Biochemist: The target is a MATH domain-containing protein from Brassicaceae: MMHLKSIYDSDDEIVDVNGFQVPSSQVKWMRRIFERHTNTASDFRPKKQQLKKAYIDVLLDIIGMLCRSPLELNDEELDEVDNTIFDLEDVGFKLDWLKMKLWNVYVKKKQAQESSARIRELQEEVQKQKLVLSYFENELKNEKDMTMATRAPLDFNDVV

The starting minibinder is: MRKLREKIRKLIRTDWWKSMFQSFLDFFAYANGLDPPDFDPDAPFDLDDFKEFLEDLGFTNFSERRWERLYKFFKEQFKKFRKELKEIEKQ

Here is the predicted structure of the unmutated complex.
Amino acid sequence: MMHLKSIYDSDDEIVDVNGFQVPSSQVKWMRRIFERHTNTASDFRPKKQQLKKAYIDVLLDIIGMLCRSPLELNDEELDEVDNTIFDLEDVGFKLDWLKMKLWNVYVKKKQAQESSARIRELQEEVQKQKLVLSYFENELKNEKDMTMATRAPLDFNDVV
Amino acid sequence: MRKLREKIRKLIRTDWWKSMFQSFLDFFAYANGLDPPDFDPDAPFDLDDFKEFLEDLGFTNFSERRWERLYKFFKEQFKKFRKELKEIEKQ
């Protein structure tokens, strides 16, 4: 006969979200996934709770990787995410929405590369324009100095 | 090609997958120099077409496995999009 205390302890720490028994720390993320992507696990085949937990932990892990700054992920990490999505789909997860997010990371990395090149180009142009500005500032100063010299009063000894 | 590339970059930043399909058709027709009667917009694209399209956008550092997975993914998304369009046209 099971102790009532043992039953309550398990219920207090574990929550069912769409057939996955997850700790309370994962409930917020799990509910958000299934709210936005209702059919994610509709054809998911594993039945043992331990195996289901292992797969959902892997899914949450790669979601967490993609939630970091996309620019912090190198090509090797992106390959790992790609391979993991493939493995998760093999057991029946429907992850087109996550593949779309992975593609968005590729796009953002490419955009960052292009932005970096554009920034370098603009920095060079700014330096070029600063030199042009300095040239004209010197010419203006020289013209003002010449004007001040021609307007200076003549000394009596210079006239005579 | 510069104008097409800039258009695609803007589309990637918005609702990309429907716009990506249209931009792919425009790019494919333009890149092949085809008049409209010689180009079938419903013709399937192969892996080489897909790679050329993305390489022109600067995506050049994918492994062959990643190219194949991206190709299959986009091919399936374009197929779903065409199916949705056909259902709308029936209504």

Every structure and outcome here is a computed prediction, with nothing measured in a lab. What does F59L/F73Y do?

Structural biologist: Predicted binding is far weaker. The binder's loop residue Phe59 originally lies against target Trp103, Val107 and Lys110, and Phe73, in helix 4, against target Asp96, Lys99 and Met100. The variant cannot be placed reliably, and either mutation could be responsible.

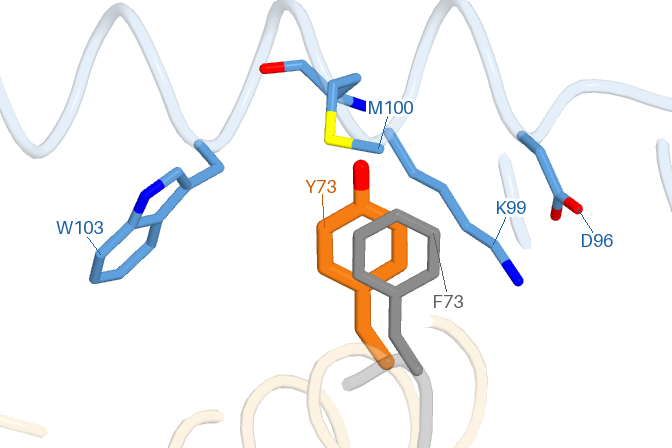
F73Y, overlaid on the earlier pose, near Asp96, Lys99, Met100 and Trp103, with the old side chain gray, the new orange and target residues blue. In every panel, a dashed line is a polar contact in that particular model; a bond that most other predictions lack is treated as absent in the text.

Biochemist: And Q22A/K86E?

Structural biologist: It ranks about the same. Neither position, in helices 2 and 4, touches the target steadily before or after. A backbone hydrogen bond from binder Gly58 to target Lys110 disappears without evident cost.

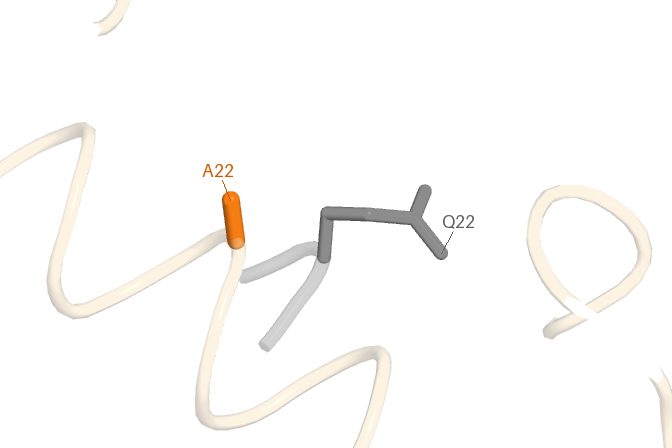
Q22A, with no target residue near enough to draw.

Biochemist: What about R13Q/W16N?

Structural biologist: The pair is predicted to be harmless. Binder position 13 has no steady contact either way. Trp16 rests on target Trp103, while Asn16 meets target Asn104, so that aromatic pairing seems dispensable.

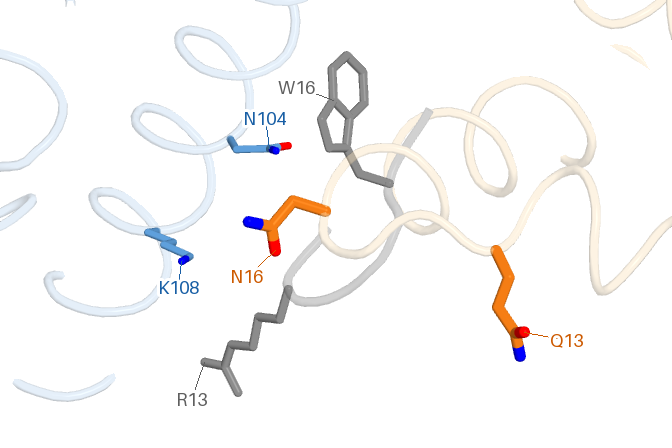
W16N and R13Q near target Asn104 and Lys108, with the old binder overlaid on the new pose.

Biochemist: How does G58Y/F74M fare?

Structural biologist: It is a large predicted loss, leaving no dependable pose. Tyrosine may crowd the loop where binder Gly58 bonds to target Lys110, or flexible methionine may poorly replace the Phe74 ring against target Trp103.

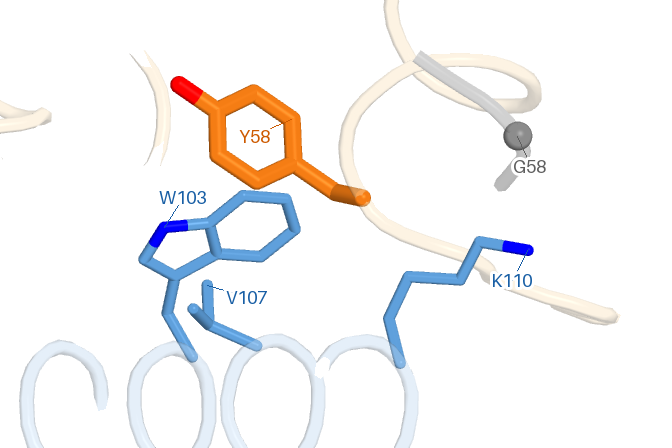
G58Y, overlaid on the earlier pose, near target Trp103, Val107 and Lys110.

Biochemist: And R65M/F73Y?

Structural biologist: It ranks worse. Binder position 65 only grazes target Asn83 in both forms. Tyr73 keeps phenylalanine's neighbors and adds a hydrogen bond to the target's Asp96 backbone. Burying a hydroxyl may cost more than that bond repays, though losing arginine could also matter.

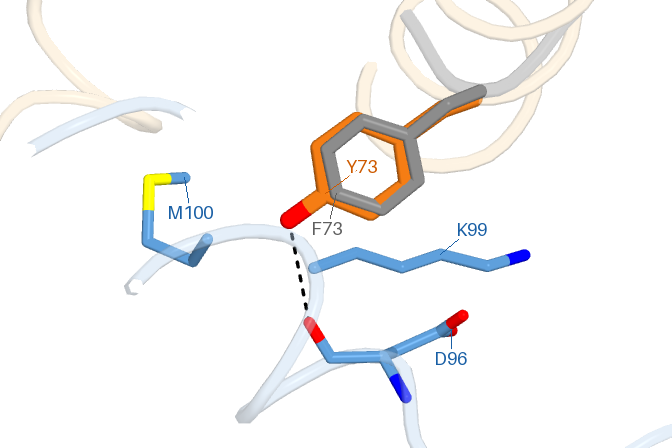
F73Y beside target Asp96, Lys99 and Met100.

Biochemist: What happens with R66Q/L70F/F73E?

Structural biologist: The predicted effect is strongly negative, and the pose becomes uncertain. Binder Arg66 normally forms a salt bridge with target Asp79 and hydrogen bonds to Tyr106 and the Asp75 backbone; Leu70 nestles against target Trp103 and Tyr106. Glutamine removes the charge, phenylalanine adds bulk, and Glu73 would bring an acid near target Asp96. Any could hurt.

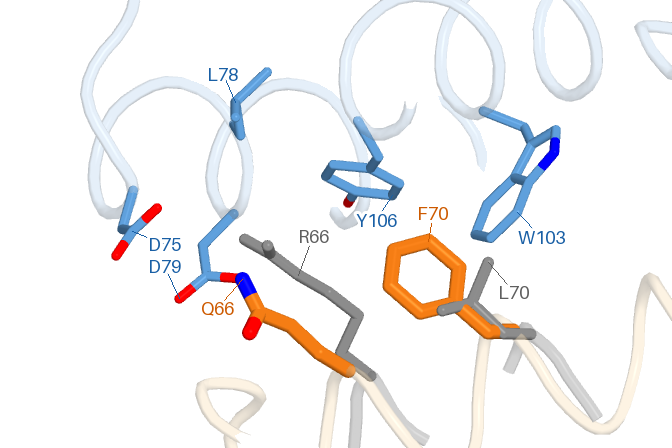
R66Q and L70F, overlaid on the earlier pose, near target Asp75, Leu78, Asp79, Trp103 and Tyr106.

Biochemist: What about W17F/S23L/E76K?

Structural biologist: Predicted binding is stronger, making this the best design so far. Binder Glu76 had no steady partner, but Lys76 forms a salt bridge with target Asp96, displacing binder Lys80. A positive charge suits that acid, although the helix 2 mutations, neither in steady contact here, may share the credit.

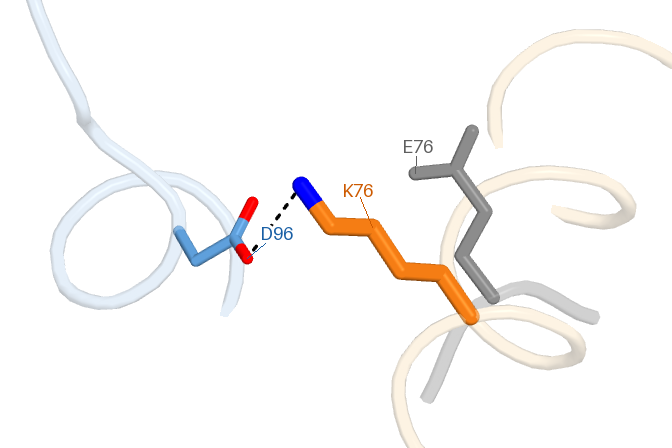
E76K beside target Asp96.

Biochemist: Building on that, E68R/K90N?

Structural biologist: Predicted binding is essentially unchanged. Both helix 4 positions stay clear of the target, which probably explains why their charges matter little.

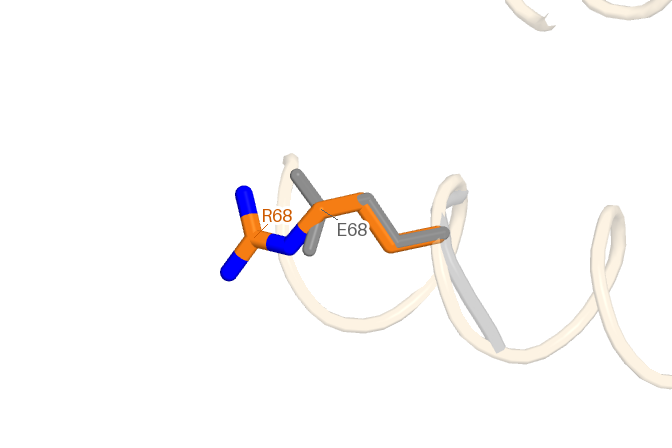
E68R, with no target residue within drawing range.

Biochemist: And W16I/R65K/Y71A?

Structural biologist: Together they are predicted to be harmful. Binder Trp16 has no steady contact by now, whereas Ile16 reaches target Met100 and Asn104, and Lys65 hydrogen bonds to target Asn83. These additions don't explain the loss. Tyr71 makes no steady target contact, but might support the binder's fold.

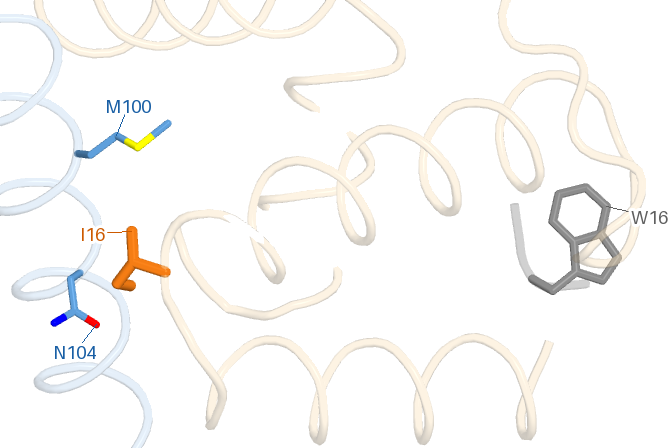
W16I near target Met100 and Asn104, with the old binder overlaid on the new pose.

Biochemist: How about F28Y/K76R?

Structural biologist: The predicted effect is neutral. Binder Arg76 preserves the salt bridge to target Asp96, while approaching the similarly charged Lys99. Position 28 remains off the interface. Either basic residue seems to serve at 76, and Lys76 stays.

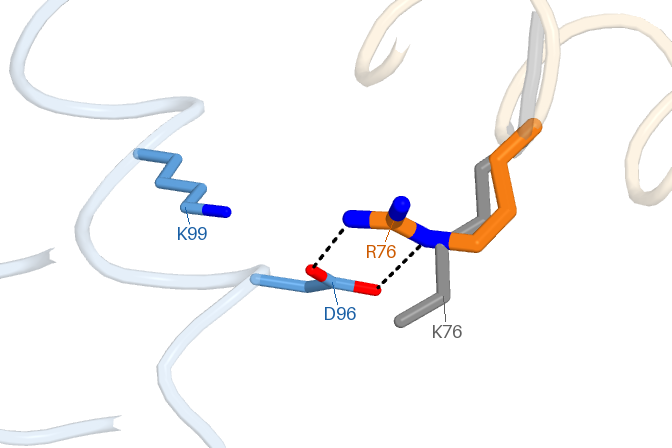
K76R near target Asp96 and Lys99.

Biochemist: What does W16I/W67K/F73V do?

Structural biologist: It ranks level with the best design so far. Binder positions 16 and 67 have no steady contacts, and Val73 still meets target Asp96, Lys99 and Met100. A ring seems optional there, though new contacts may compensate, including a salt bridge from binder Arg66 to target Asp75.

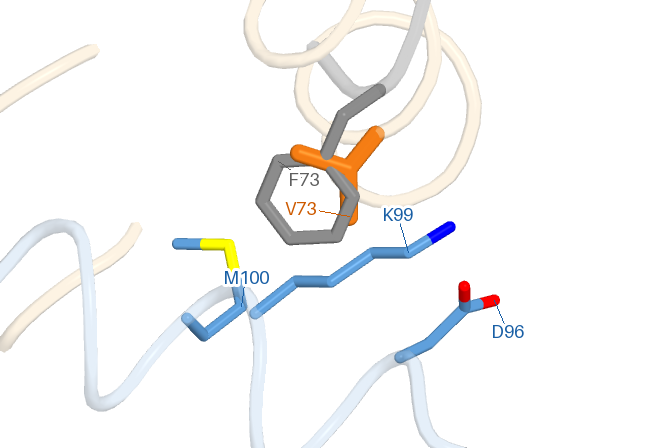
F73V against target Asp96, Lys99 and Met100.

Biochemist: And R65A/F73L/F74L?

Structural biologist: Predicted binding is much weaker. Binder Ala65 loses a marginal contact with target Asn83, while both leucines keep their partners, so contacts alone explain little. Since valine was tolerated at 73, I suspect Leu74 covers target Trp103 less well than a flat ring, but that isn't isolated.

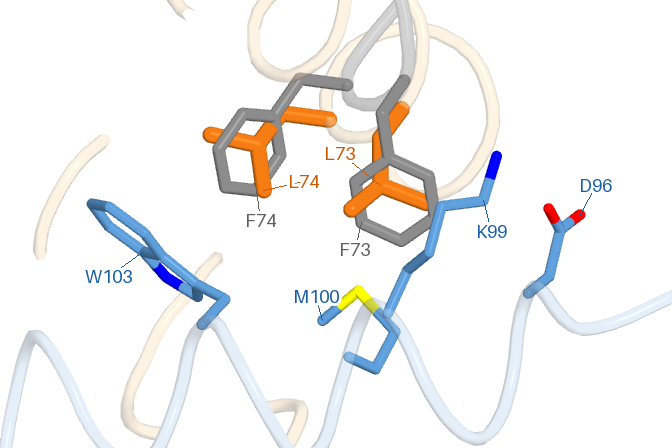
F73L and F74L near target Asp96, Lys99, Met100 and Trp103.

Biochemist: What about F28T/F59Y?

Structural biologist: That is a large predicted gain, and it becomes the best design so far. Binder position 28 stays out of contact. Tyr59 retains target Trp103, Val107 and Lys110 but leaves Tyr106, which Phe59 had come to touch. Binder Leu57 gains a backbone hydrogen bond to target Lys110, and Phe74 reaches target Met100. The binder may seat better, though the new hydroxyl shows no hydrogen bond to the target.

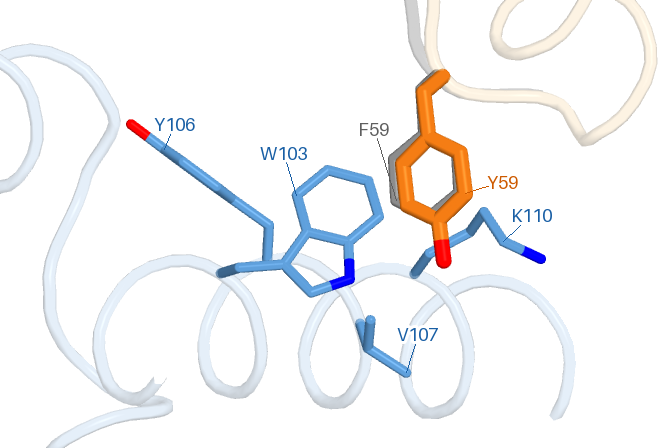
F59Y among target Trp103, Tyr106, Val107 and Lys110.

Biochemist: From there, R5E/Y59F?

Structural biologist: It ranks far worse. Binder Phe59 regains target Tyr106, and Phe74 loses target Met100. Thr28 is still present and position 5, in helix 1, has no steady contact, so this points to Tyr59 as the source of the previous gain, although R5E could act indirectly.

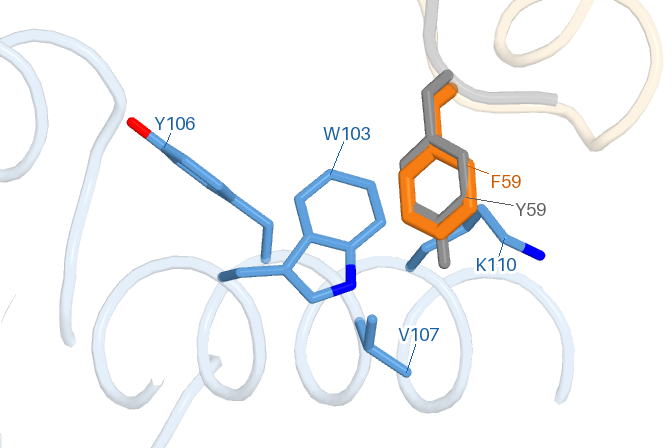
Y59F among target Trp103, Tyr106, Val107 and Lys110.

Biochemist: How does L23D/L54A/F62K fare?

Structural biologist: It is a predicted loss. Binder Leu23 now lies against target Trp103, a contact aspartate gives up, and Ala54 offers that ring less surface than leucine. In the loop, Lys62 trades phenylalanine's contact with target Tyr106 for salt bridges to Asp79 and Asp82. The pose shifts, and binder Leu57 loses its hydrogen bond. The new charge pairs apparently cannot replace the nonpolar fit.

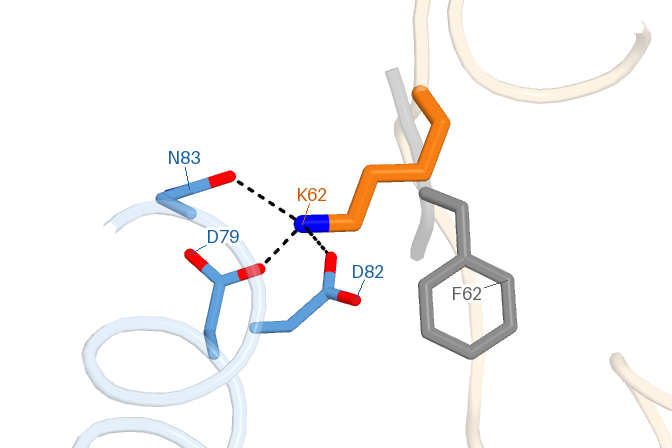
F62K near target Asp79, Asp82 and Asn83, with the old binder overlaid on the new pose.

Biochemist: And L54M/L57F?

Structural biologist: These helix 3 mutations are predicted to be very harmful. Binder Met54 still touches target Trp103, but Phe57 only brushes target Lys110, losing the backbone hydrogen bond, and Phe74 loses target Met100. Since a backbone bond needs no particular side chain, I infer that the altered shapes disturb how the binder sits.

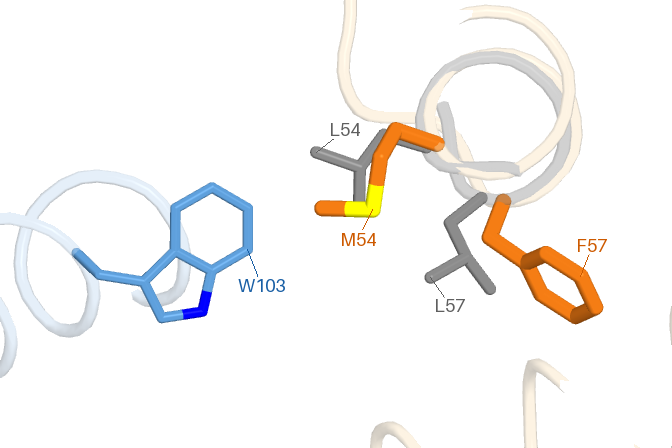
L54M and L57F near target Trp103.

Biochemist: Which design is best overall?

Structural biologist: The one carrying W17F/S23L/F28T/F59Y/E76K, which ranks far better than the start and has a confidently predicted interface: MRKLREKIRKLIRTDWFKSMFQLFLDFTAYANGLDPPDFDPDAPFDLDDFKEFLEDLGYTNFSERRWERLYKFFKKQFKKFRKELKEIEKQ

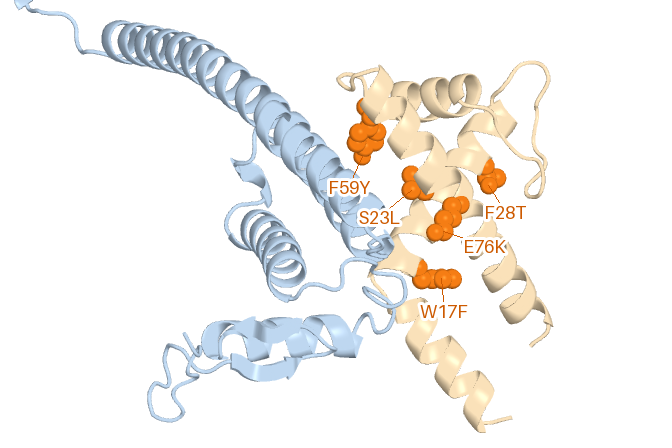
The final complex, with the target pale blue, the binder pale orange and mutated side chains as orange spheres.

Biochemist: What does this target want from a binder?

Structural biologist: The predictions favor a nonpolar cradle around target Trp103, built from binder Leu23, Leu54, Tyr59, Leu70 and Phe74. Tyrosine at 59 has the clearest support. Binder Phe62 covers target Tyr106, the Leu57 backbone holds target Lys110, and a hydrophobic residue at 73, phenylalanine or possibly valine, meets target Met100.

Around that core, they favor positive side chains facing the target's acids: binder Arg66 at Asp79, Arg69 at Asp82, and lysine or arginine at 76 beside Asp96. Arg69 is never varied, so its role rests on structure alone.

They disfavor polar groups at binder position 73, charges at 23 and 62, removing the ring at 59 or 74, losing Arg66, and added bulk at 57 or 58. These warnings all come from combined mutations, so each is tentative. Extra contacts alone don't ensure stronger predicted binding, especially when they come at the expense of the fit around target Trp103.